Q: The target is a FabA-like domain protein from Bacteroidales.
Target sequence: MTNYDIKSLIPQREPILLVDALVGVEGDMARTQLTVRRDNSFVGDDGLLAEPGLIEHIAQSASAFAGYKAVEAGASEPPVGYIGEVKKFRCFRCPRVGEELQTTVTFGPEVGGVSLLTGETCVGEETLACTQMKIYVAEGSLL
Starting binder, which serves as the first baseline: ERVRGVTREELEKAVEELKKYGKEFTEEEKEEIFEEVQNYDGDPEDLLLWLIVQAWRWVYRNR
Every structure and every outcome discussed here is a computer prediction; none comes from a measurement. The first trial is D41G/D46A/Y60H. Binder D41 sits in a loop, D46 and Y60 in helix 3. What happens?

A: Predicted affinity is essentially unchanged, so the starting binder remains the baseline. Binder D41 lies close to target E85, one negative charge beside another, while G41 only grazes E85 and K87. D46 rests against target V86, and its side chain H-bonds to the backbone of K88 and F89; A46 keeps V86 but loses both H-bonds. Y60 touches target P15 and I16, and H60 keeps only I16. Perhaps relief from the like charge offsets the lost contacts, but three substitutions made together cannot show that.

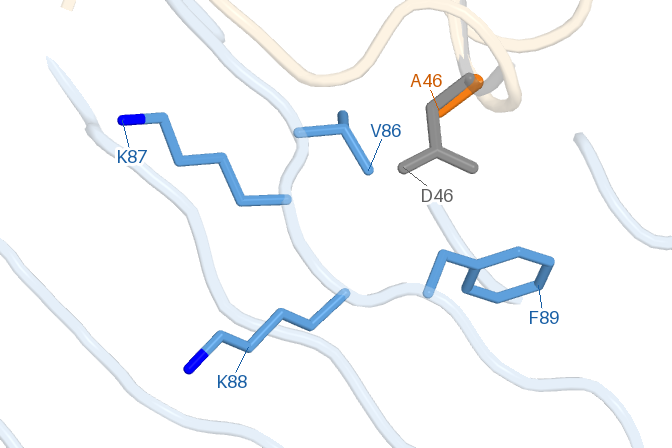
D46A, with the old side chain in gray, the new one in orange and target residues V86, K87, K88 and F89 in blue. Only one of the repeated predictions is pictured each time, with dashes for its possible hydrogen bonds; the discussion ignores those that don't recur across predictions.

Q: Next is Q54M/W56A, both in binder helix 3. One polar side chain becomes nonpolar, and one large aromatic shrinks to a methyl group. Which way does it go?

A: Predicted affinity rises, and this pair becomes the baseline. Q54 only skims target I83, whereas M54 lies against Y82. W56 covers target I16, S41 and F42 and H-bonds to S41; A56 keeps F42 alone. Binder Y21, in helix 1, gains contact with target V43. A plausible reason is that nonpolar M54 suits the aromatic Y82 better than glutamine does, though the trial does not separate the two substitutions.

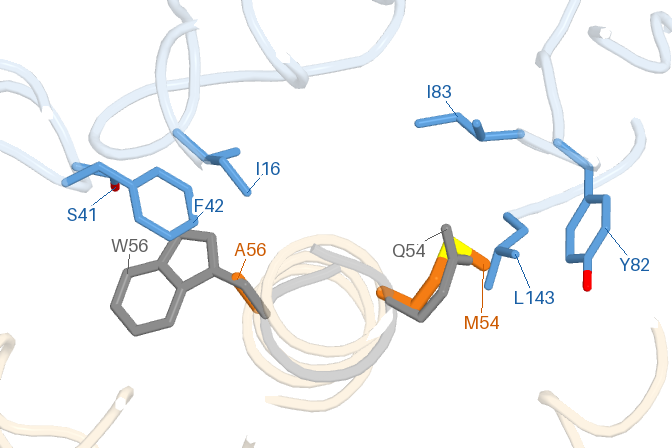
W56A and Q54M, with target residues I16, S41, F42, Y82, I83 and L143.

Q: Now L18Q/Y21G/R61W on that baseline. L18 and Y21 are in binder helix 1, R61 in helix 3. Does the added tryptophan pay for the changes in helix 1?

A: No, predicted affinity falls by a large margin, and the baseline holds. Y21 rests against target F42 and V43, with L18 lightly touching F42; Q18 and G21 reach nothing on the target. W61 does gain P11 and L143, where R61 only brushes L143, and binder E36 picks up an H-bond to target Y82. But binder I52 loses F42, and D41 loses a salt bridge with target K134. The likely problem is lost nonpolar cover over F42, although no single substitution can be blamed.

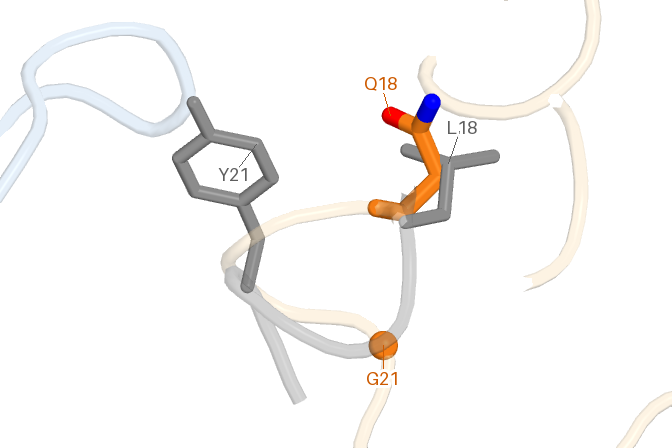
Y21G and L18Q, with the old binder laid onto the new pose and no target residue close enough to be drawn.

Q: F25L/D46L/W50Y: F25 is in a binder loop, D46 and W50 are in helix 3. What does this set do?

A: It underperforms the baseline in silico by a plain margin, and is not carried forward. Neither F25 nor L25 touches the target. L46 sits against target V86, K87 and F89, but lacks D46's side-chain H-bonds to the backbone of K88 and F89. Y50 keeps W50's H-bond to the backbone of I83 and its contact with I83, adds an H-bond to Y82, and gives up V86. Elsewhere L18 gains F42 and Y21 gains A50, while D41 loses K134. Leucine's inability to H-bond through its side chain may contribute, but the set does not isolate it.

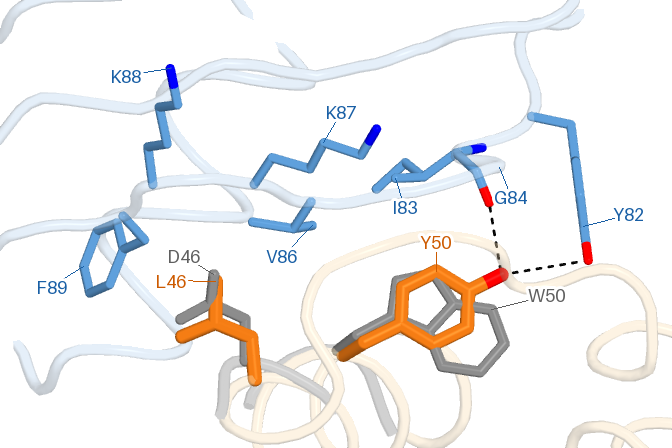
W50Y and D46L, with target residues Y82, I83, G84, V86, K87, K88 and F89.

Q: What about D46T by itself? Threonine is uncharged, but still able to H-bond.

A: Predicted affinity falls, so the baseline keeps D46. T46 stays against target V86, but trades the H-bonds to the backbone of K88 and F89 for a single one to the backbone of V86. Binder W50 also loses V86, and D41 loses its salt bridge with K134. One inference is that D41, without that positive partner, is left facing the like charge of target E85.

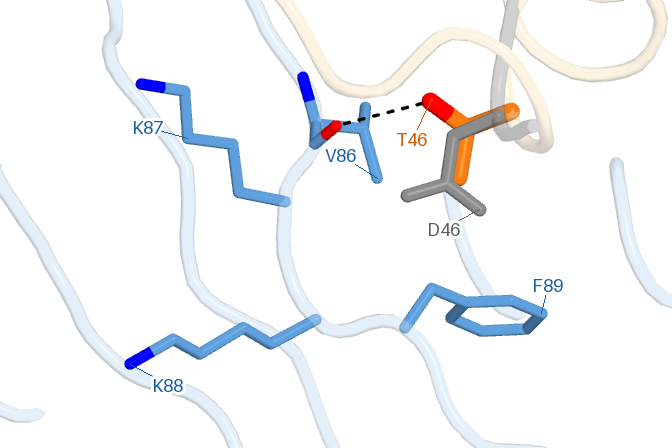
D46T, with target residues V86, K87, K88 and F89.

Q: V53I, in binder helix 3, adds one carbon to a nonpolar side chain. Is that enough to matter?

A: It is: predicted affinity falls plainly, and V53 stays in the baseline. V53 touches target P52, I55 and E56, while I53 keeps P52 and I55 only. M54 gains I83, but W50 loses V86 and D41 again loses K134. As with D46T, the cost may come from D41 being left near E85 without its salt bridge, rather than from isoleucine itself.

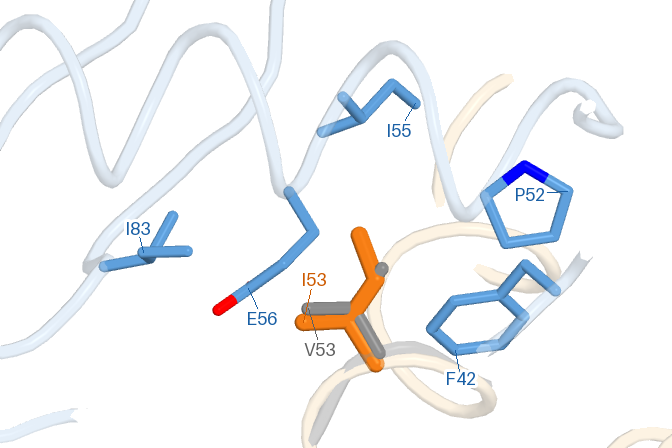
V53I, with target residues F42, P52, I55, E56 and I83.

Q: L18A alone, then. L18 in binder helix 1 becomes a much smaller nonpolar residue. How does it fare?

A: Far worse than the baseline in silico, so L18 stays. The direct loss looks minor, since L18 only skims target F42 and A18 reaches nothing. Around it, though, Y21 exchanges V43 for A50 and P52, I52 loses F42, and D41 loses K134. Alanine may simply be too small to help cover F42, but the contacts explain the size of the drop only in part.

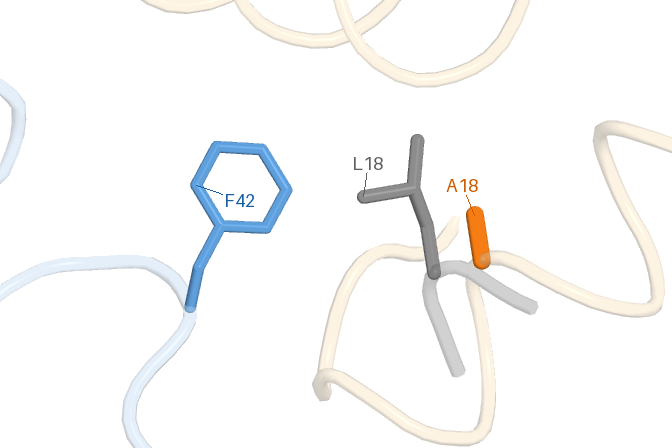
L18A, with target residue F42.

Q: R57H, in binder helix 3, swaps arginine for a ring that is mostly uncharged at neutral pH. What is the effect?

A: A large fall in predicted affinity, and the baseline keeps R57. R57 forms a salt bridge with target E56 and also rests against E56 and I83. H57 still touches E56 and H-bonds to it, but the salt bridge and the I83 contact are gone. The probable reason is charge: arginine's full positive charge answers glutamate better than histidine can.

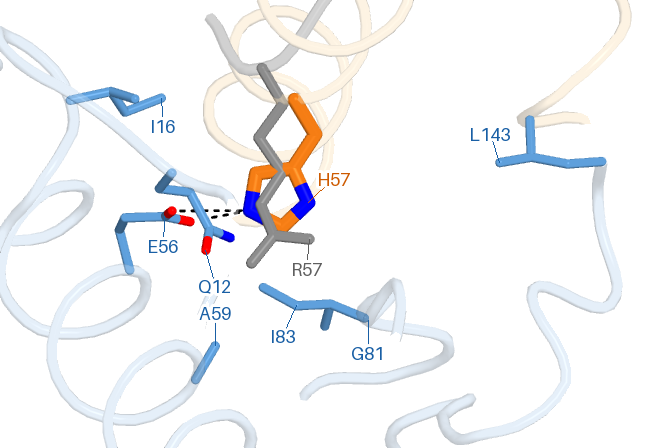
R57H, with target residues Q12, I16, E56, A59, G81, I83 and L143.

Q: Y40H/R61N changes a tyrosine in a binder loop and an arginine in helix 3. Can histidine and asparagine take over?

A: Not according to the prediction, which puts this pair far below the baseline; neither is kept. Y40 rests against target E85, and its side chain H-bonds to the backbone of V86, while R61 merely brushes L143. The variant's modelled placement is too uncertain to read new contacts from it, so the contacts cannot say which change does the harm.

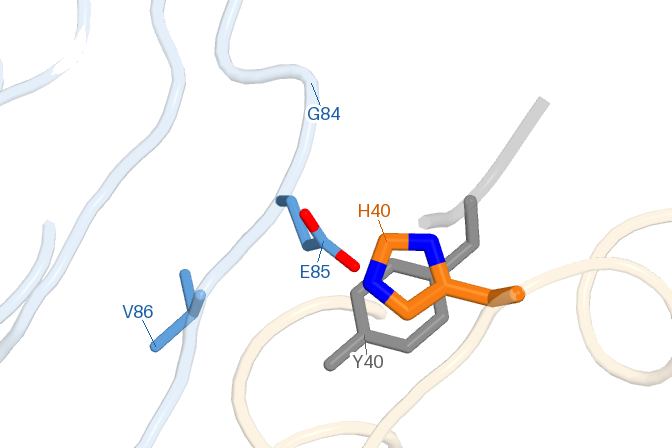
Y40H, with target residues G84, E85 and V86.

Q: L18F/E36D/R61F puts phenylalanine at two positions and shortens an acid in binder helix 2. Do the extra aromatics help?

A: Predicted affinity drops sharply, and the baseline is unchanged. Yet F18 sits firmly against target F42, which L18 only grazes. E36 lightly touches Y82 and L143, and D36 makes a backbone H-bond to Y82. F61 moves onto Q12 instead of brushing L143. The one listed loss is Y21's contact with V43, so the contacts do not account for so large a fall.

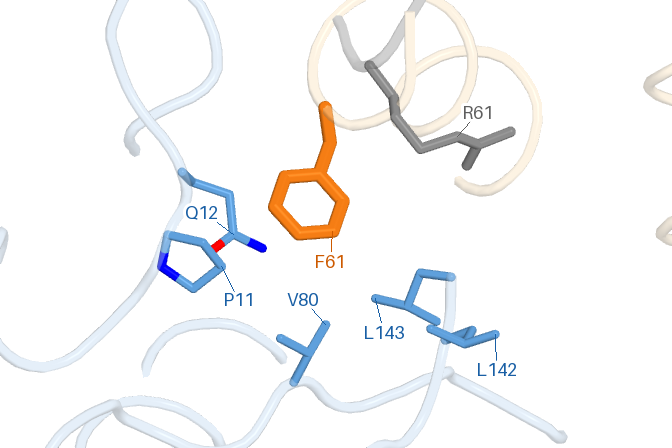
R61F, with target residues P11, Q12, V80, L142 and L143.

Q: V53I returns, now joined by D41G: D41G/V53I. Does the company change the result?

A: It does. This pair comes out level with the baseline, where V53I alone falls below it; the baseline still stands. G41 keeps D41's backbone-to-backbone H-bond with target G84, but drops both the salt bridge with K134 and the like charge near E85. I53 again keeps P52 and I55 without E56, and M54 gains I83. The inference is that with glycine at 41, no negative charge is left facing E85.

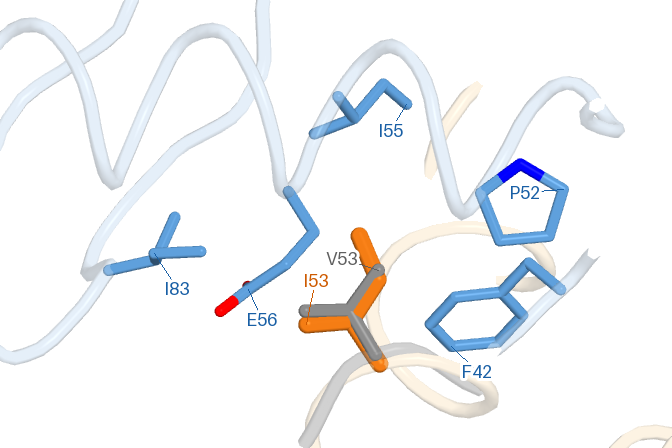
V53I, with target residues F42, P52, I55, E56 and I83.

Q: I52A/R57Q, both in binder helix 3, trims a nonpolar side chain and removes a positive charge. What follows?

A: Predicted affinity falls steeply, and both original residues stay. In the baseline, I52 covers target F42 and P52, while R57 pairs with E56 and touches I83. The variant has no dependable modelled placement, so its contacts are unknown. Loss of the positive charge facing E56 is a likely factor, in line with R57H, but the share due to I52A is not isolated.

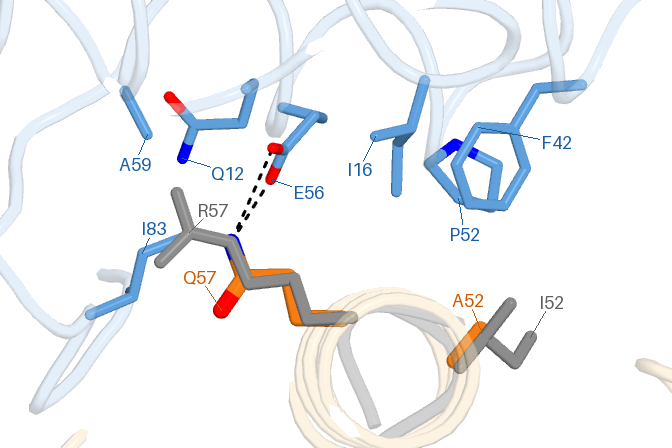
R57Q and I52A, with target residues Q12, I16, F42, P52, E56, A59 and I83.

Q: L18Y tries a large aromatic at 18, alone. Better or worse than leucine?

A: Neither: predicted affinity is about the same, and the baseline keeps L18. Y18 settles against target F42, which L18 only grazes, but Y21 loses V43. Gain and loss may roughly cancel. Next to L18A, this suggests that position 18 needs bulk more than it needs leucine in particular.

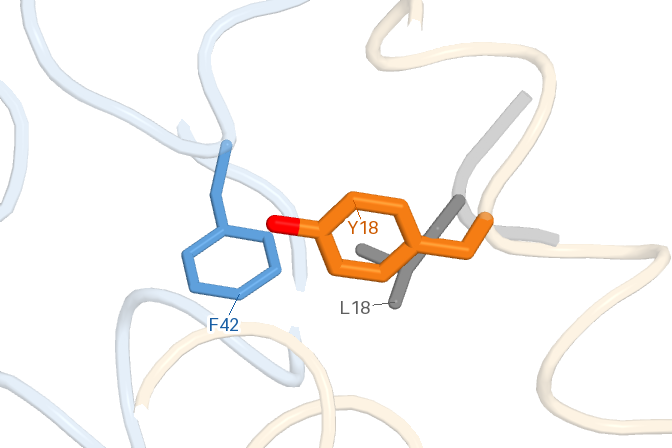
L18Y, with target residue F42.

Q: E36D/Y40V/D46N touches helix 2, a loop and helix 3 of the binder. Is it tolerated?

A: No; it underperforms by a wide margin in silico, and the baseline stays. D36 loses E36's light touch on target Y82 and L143. V40 only skims G84, giving up Y40's contact with E85 and H-bond to the backbone of V86. N46 keeps V86 and the H-bond to the backbone of F89, but not the one to K88. Nearby, D43 loses its H-bonds to V86 and K88, and D41 loses K134, while Y21 gains A50. Valine's side chain cannot H-bond as tyrosine's does, which may be part of the cause.

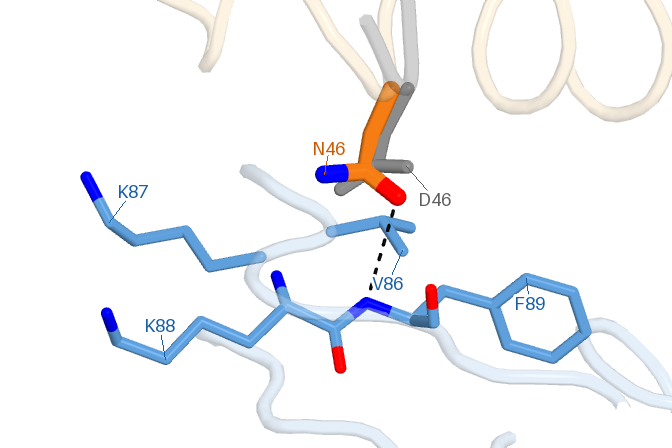
D46N, with target residues V86, K87, K88 and F89.

Q: E1N/D41G/D46T removes three negative charges, two in binder loops and one in helix 3. D46T falls short alone; what about here?

A: Here predicted affinity rises, and all three substitutions enter the baseline. E1 has no contact with the target, and N1 just reaches K87. G41 loses the H-bond with G84, the salt bridge with K134 and the like charge near E85, and now only skims E85 and K87. T46 behaves as before, resting on V86 and H-bonding to its backbone, and W50 again loses V86. Removing D41's charge from beside E85 may be what makes T46 acceptable, though E1N's part is unknown.

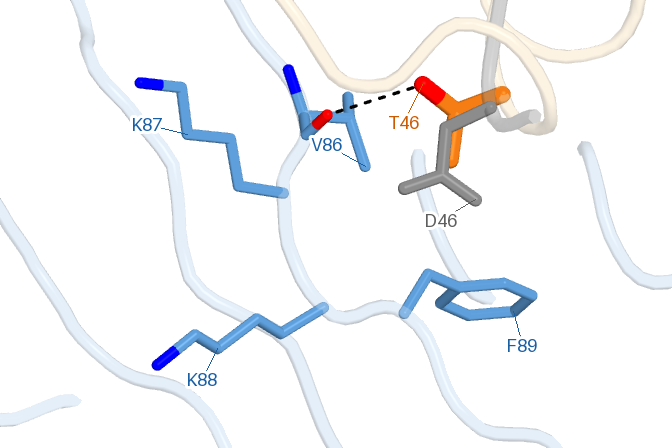
D46T, with target residues V86, K87, K88 and F89.

Q: On this new baseline, V53I is tried once more by itself. Does it still cost anything?

A: This time it outperforms in silico: predicted affinity rises, and I53 joins the baseline. The local change is familiar, with P52 and I55 kept, E56 lost and M54 gaining I83. R57 no longer rests against E56. With D41 already gone, isoleucine's extra nonpolar bulk beside P52 and I55 may finally count in its favor.

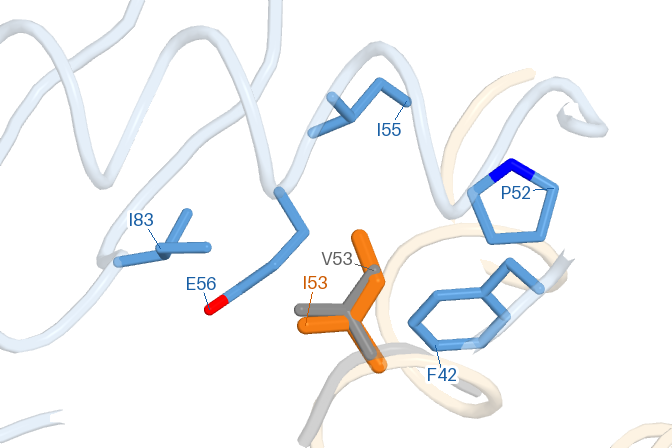
V53I, with target residues F42, P52, I55, E56 and I83.

Q: R57E reverses the charge at 57 in binder helix 3. What does that do?

A: Predicted affinity falls plainly, and R57 stays. R57 has a salt bridge with target E56, a side-chain H-bond to the backbone of G81 and contact with I83. E57 touches I16 and E56 instead, and M54 loses I83. The natural inference is repulsion, since two glutamates now sit close together.

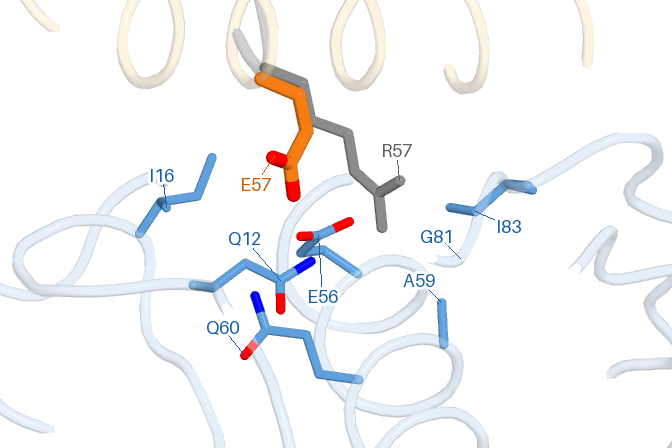
R57E, with target residues Q12, I16, E56, A59, Q60, G81 and I83.

Q: Y40Q/L49G/M54F: one loop residue and two in binder helix 3. Can the interface absorb it?

A: The prediction says no, with a large drop in affinity, and the baseline is kept. Y40 contacts target E85 and the backbone of V86, L49 sits among E51, P52, I55 and F89, and M54 touches I83. No reliable placement emerges for the variant, so its contacts stay unread. Glycine removes all of L49's nonpolar side chain, a likely contributor, but the three are not separated.

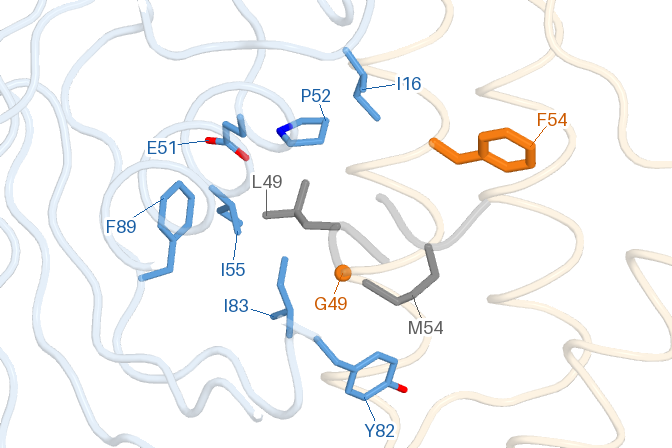
L49G and M54F, with the variant laid onto the earlier design's pose beside target residues I16, E51, P52, I55, Y82, I83 and F89.

Q: And D43W, a compact acid in a binder loop replaced by a large aromatic?

A: Predicted affinity falls far below the baseline, which keeps D43. D43 shares a backbone-to-backbone H-bond with target V86, H-bonds through its side chain to the backbone of K88, and rests against K87. The variant's placement is not trustworthy enough to show what replaces these. Tryptophan is probably too bulky, and has no acidic group to offer K88.

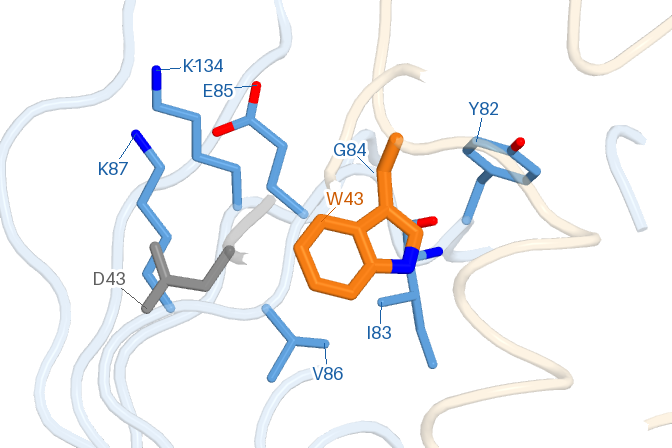
D43W, with the variant laid onto the earlier design's pose beside target residues Y82, I83, G84, E85, V86, K87 and K134.

Q: Which design stands at the end, and how does it compare with the start?

A: The best is the baseline set by the second solo V53I. It carries E1N/D41G/D46T/V53I/Q54M/W56A, its modelled interface is confident, and its predicted affinity is far higher than the starting binder's.
Final binder: NRVRGVTREELEKAVEELKKYGKEFTEEEKEEIFEEVQNYGGDPETLLLWLIIMAARWVYRNR

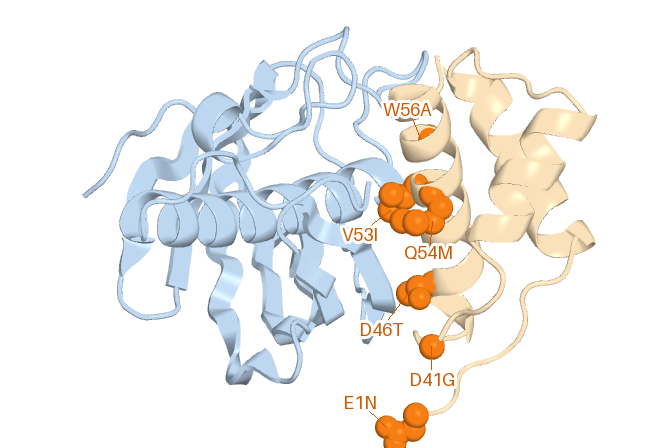
The whole final complex, with the target in pale blue, the binder in pale orange and the side chains that differ from the start as orange spheres.

Q: So what does this target want from a binder?

A: The predictions favor a positive charge at binder position 57, facing target E56: histidine and glutamate each cost affinity there on their own. They favor a compact acid at 43, where D43 H-bonds to the backbone of V86 and K88, and tryptophan fails. At 18, near target F42, they favor bulk: tyrosine matches leucine, while alanine falls far behind.

Other positions look important with less certainty, because they change only in company. Y40 pairs an aromatic ring with an H-bond to the backbone of V86, and every set that replaces it falls far. Y21 and I52 give nonpolar cover to F42, and L49 does the same for P52, I55 and F89; each sits in a set that fails badly when it is trimmed. M54 arrives with W56A, so its own worth is unproven. Changes at 61 appear only in sets that do badly, which settles little.

What to avoid is a negative charge near target E56 and, more tentatively, near E85. The case against D41 is indirect: T46 and I53 each lower predicted affinity while D41 is present, yet both sit in the best design once it is glycine. That is also the broader lesson, that a substitution's predicted value depends on its neighbors, so one that fails on one baseline can merit another trial on the next.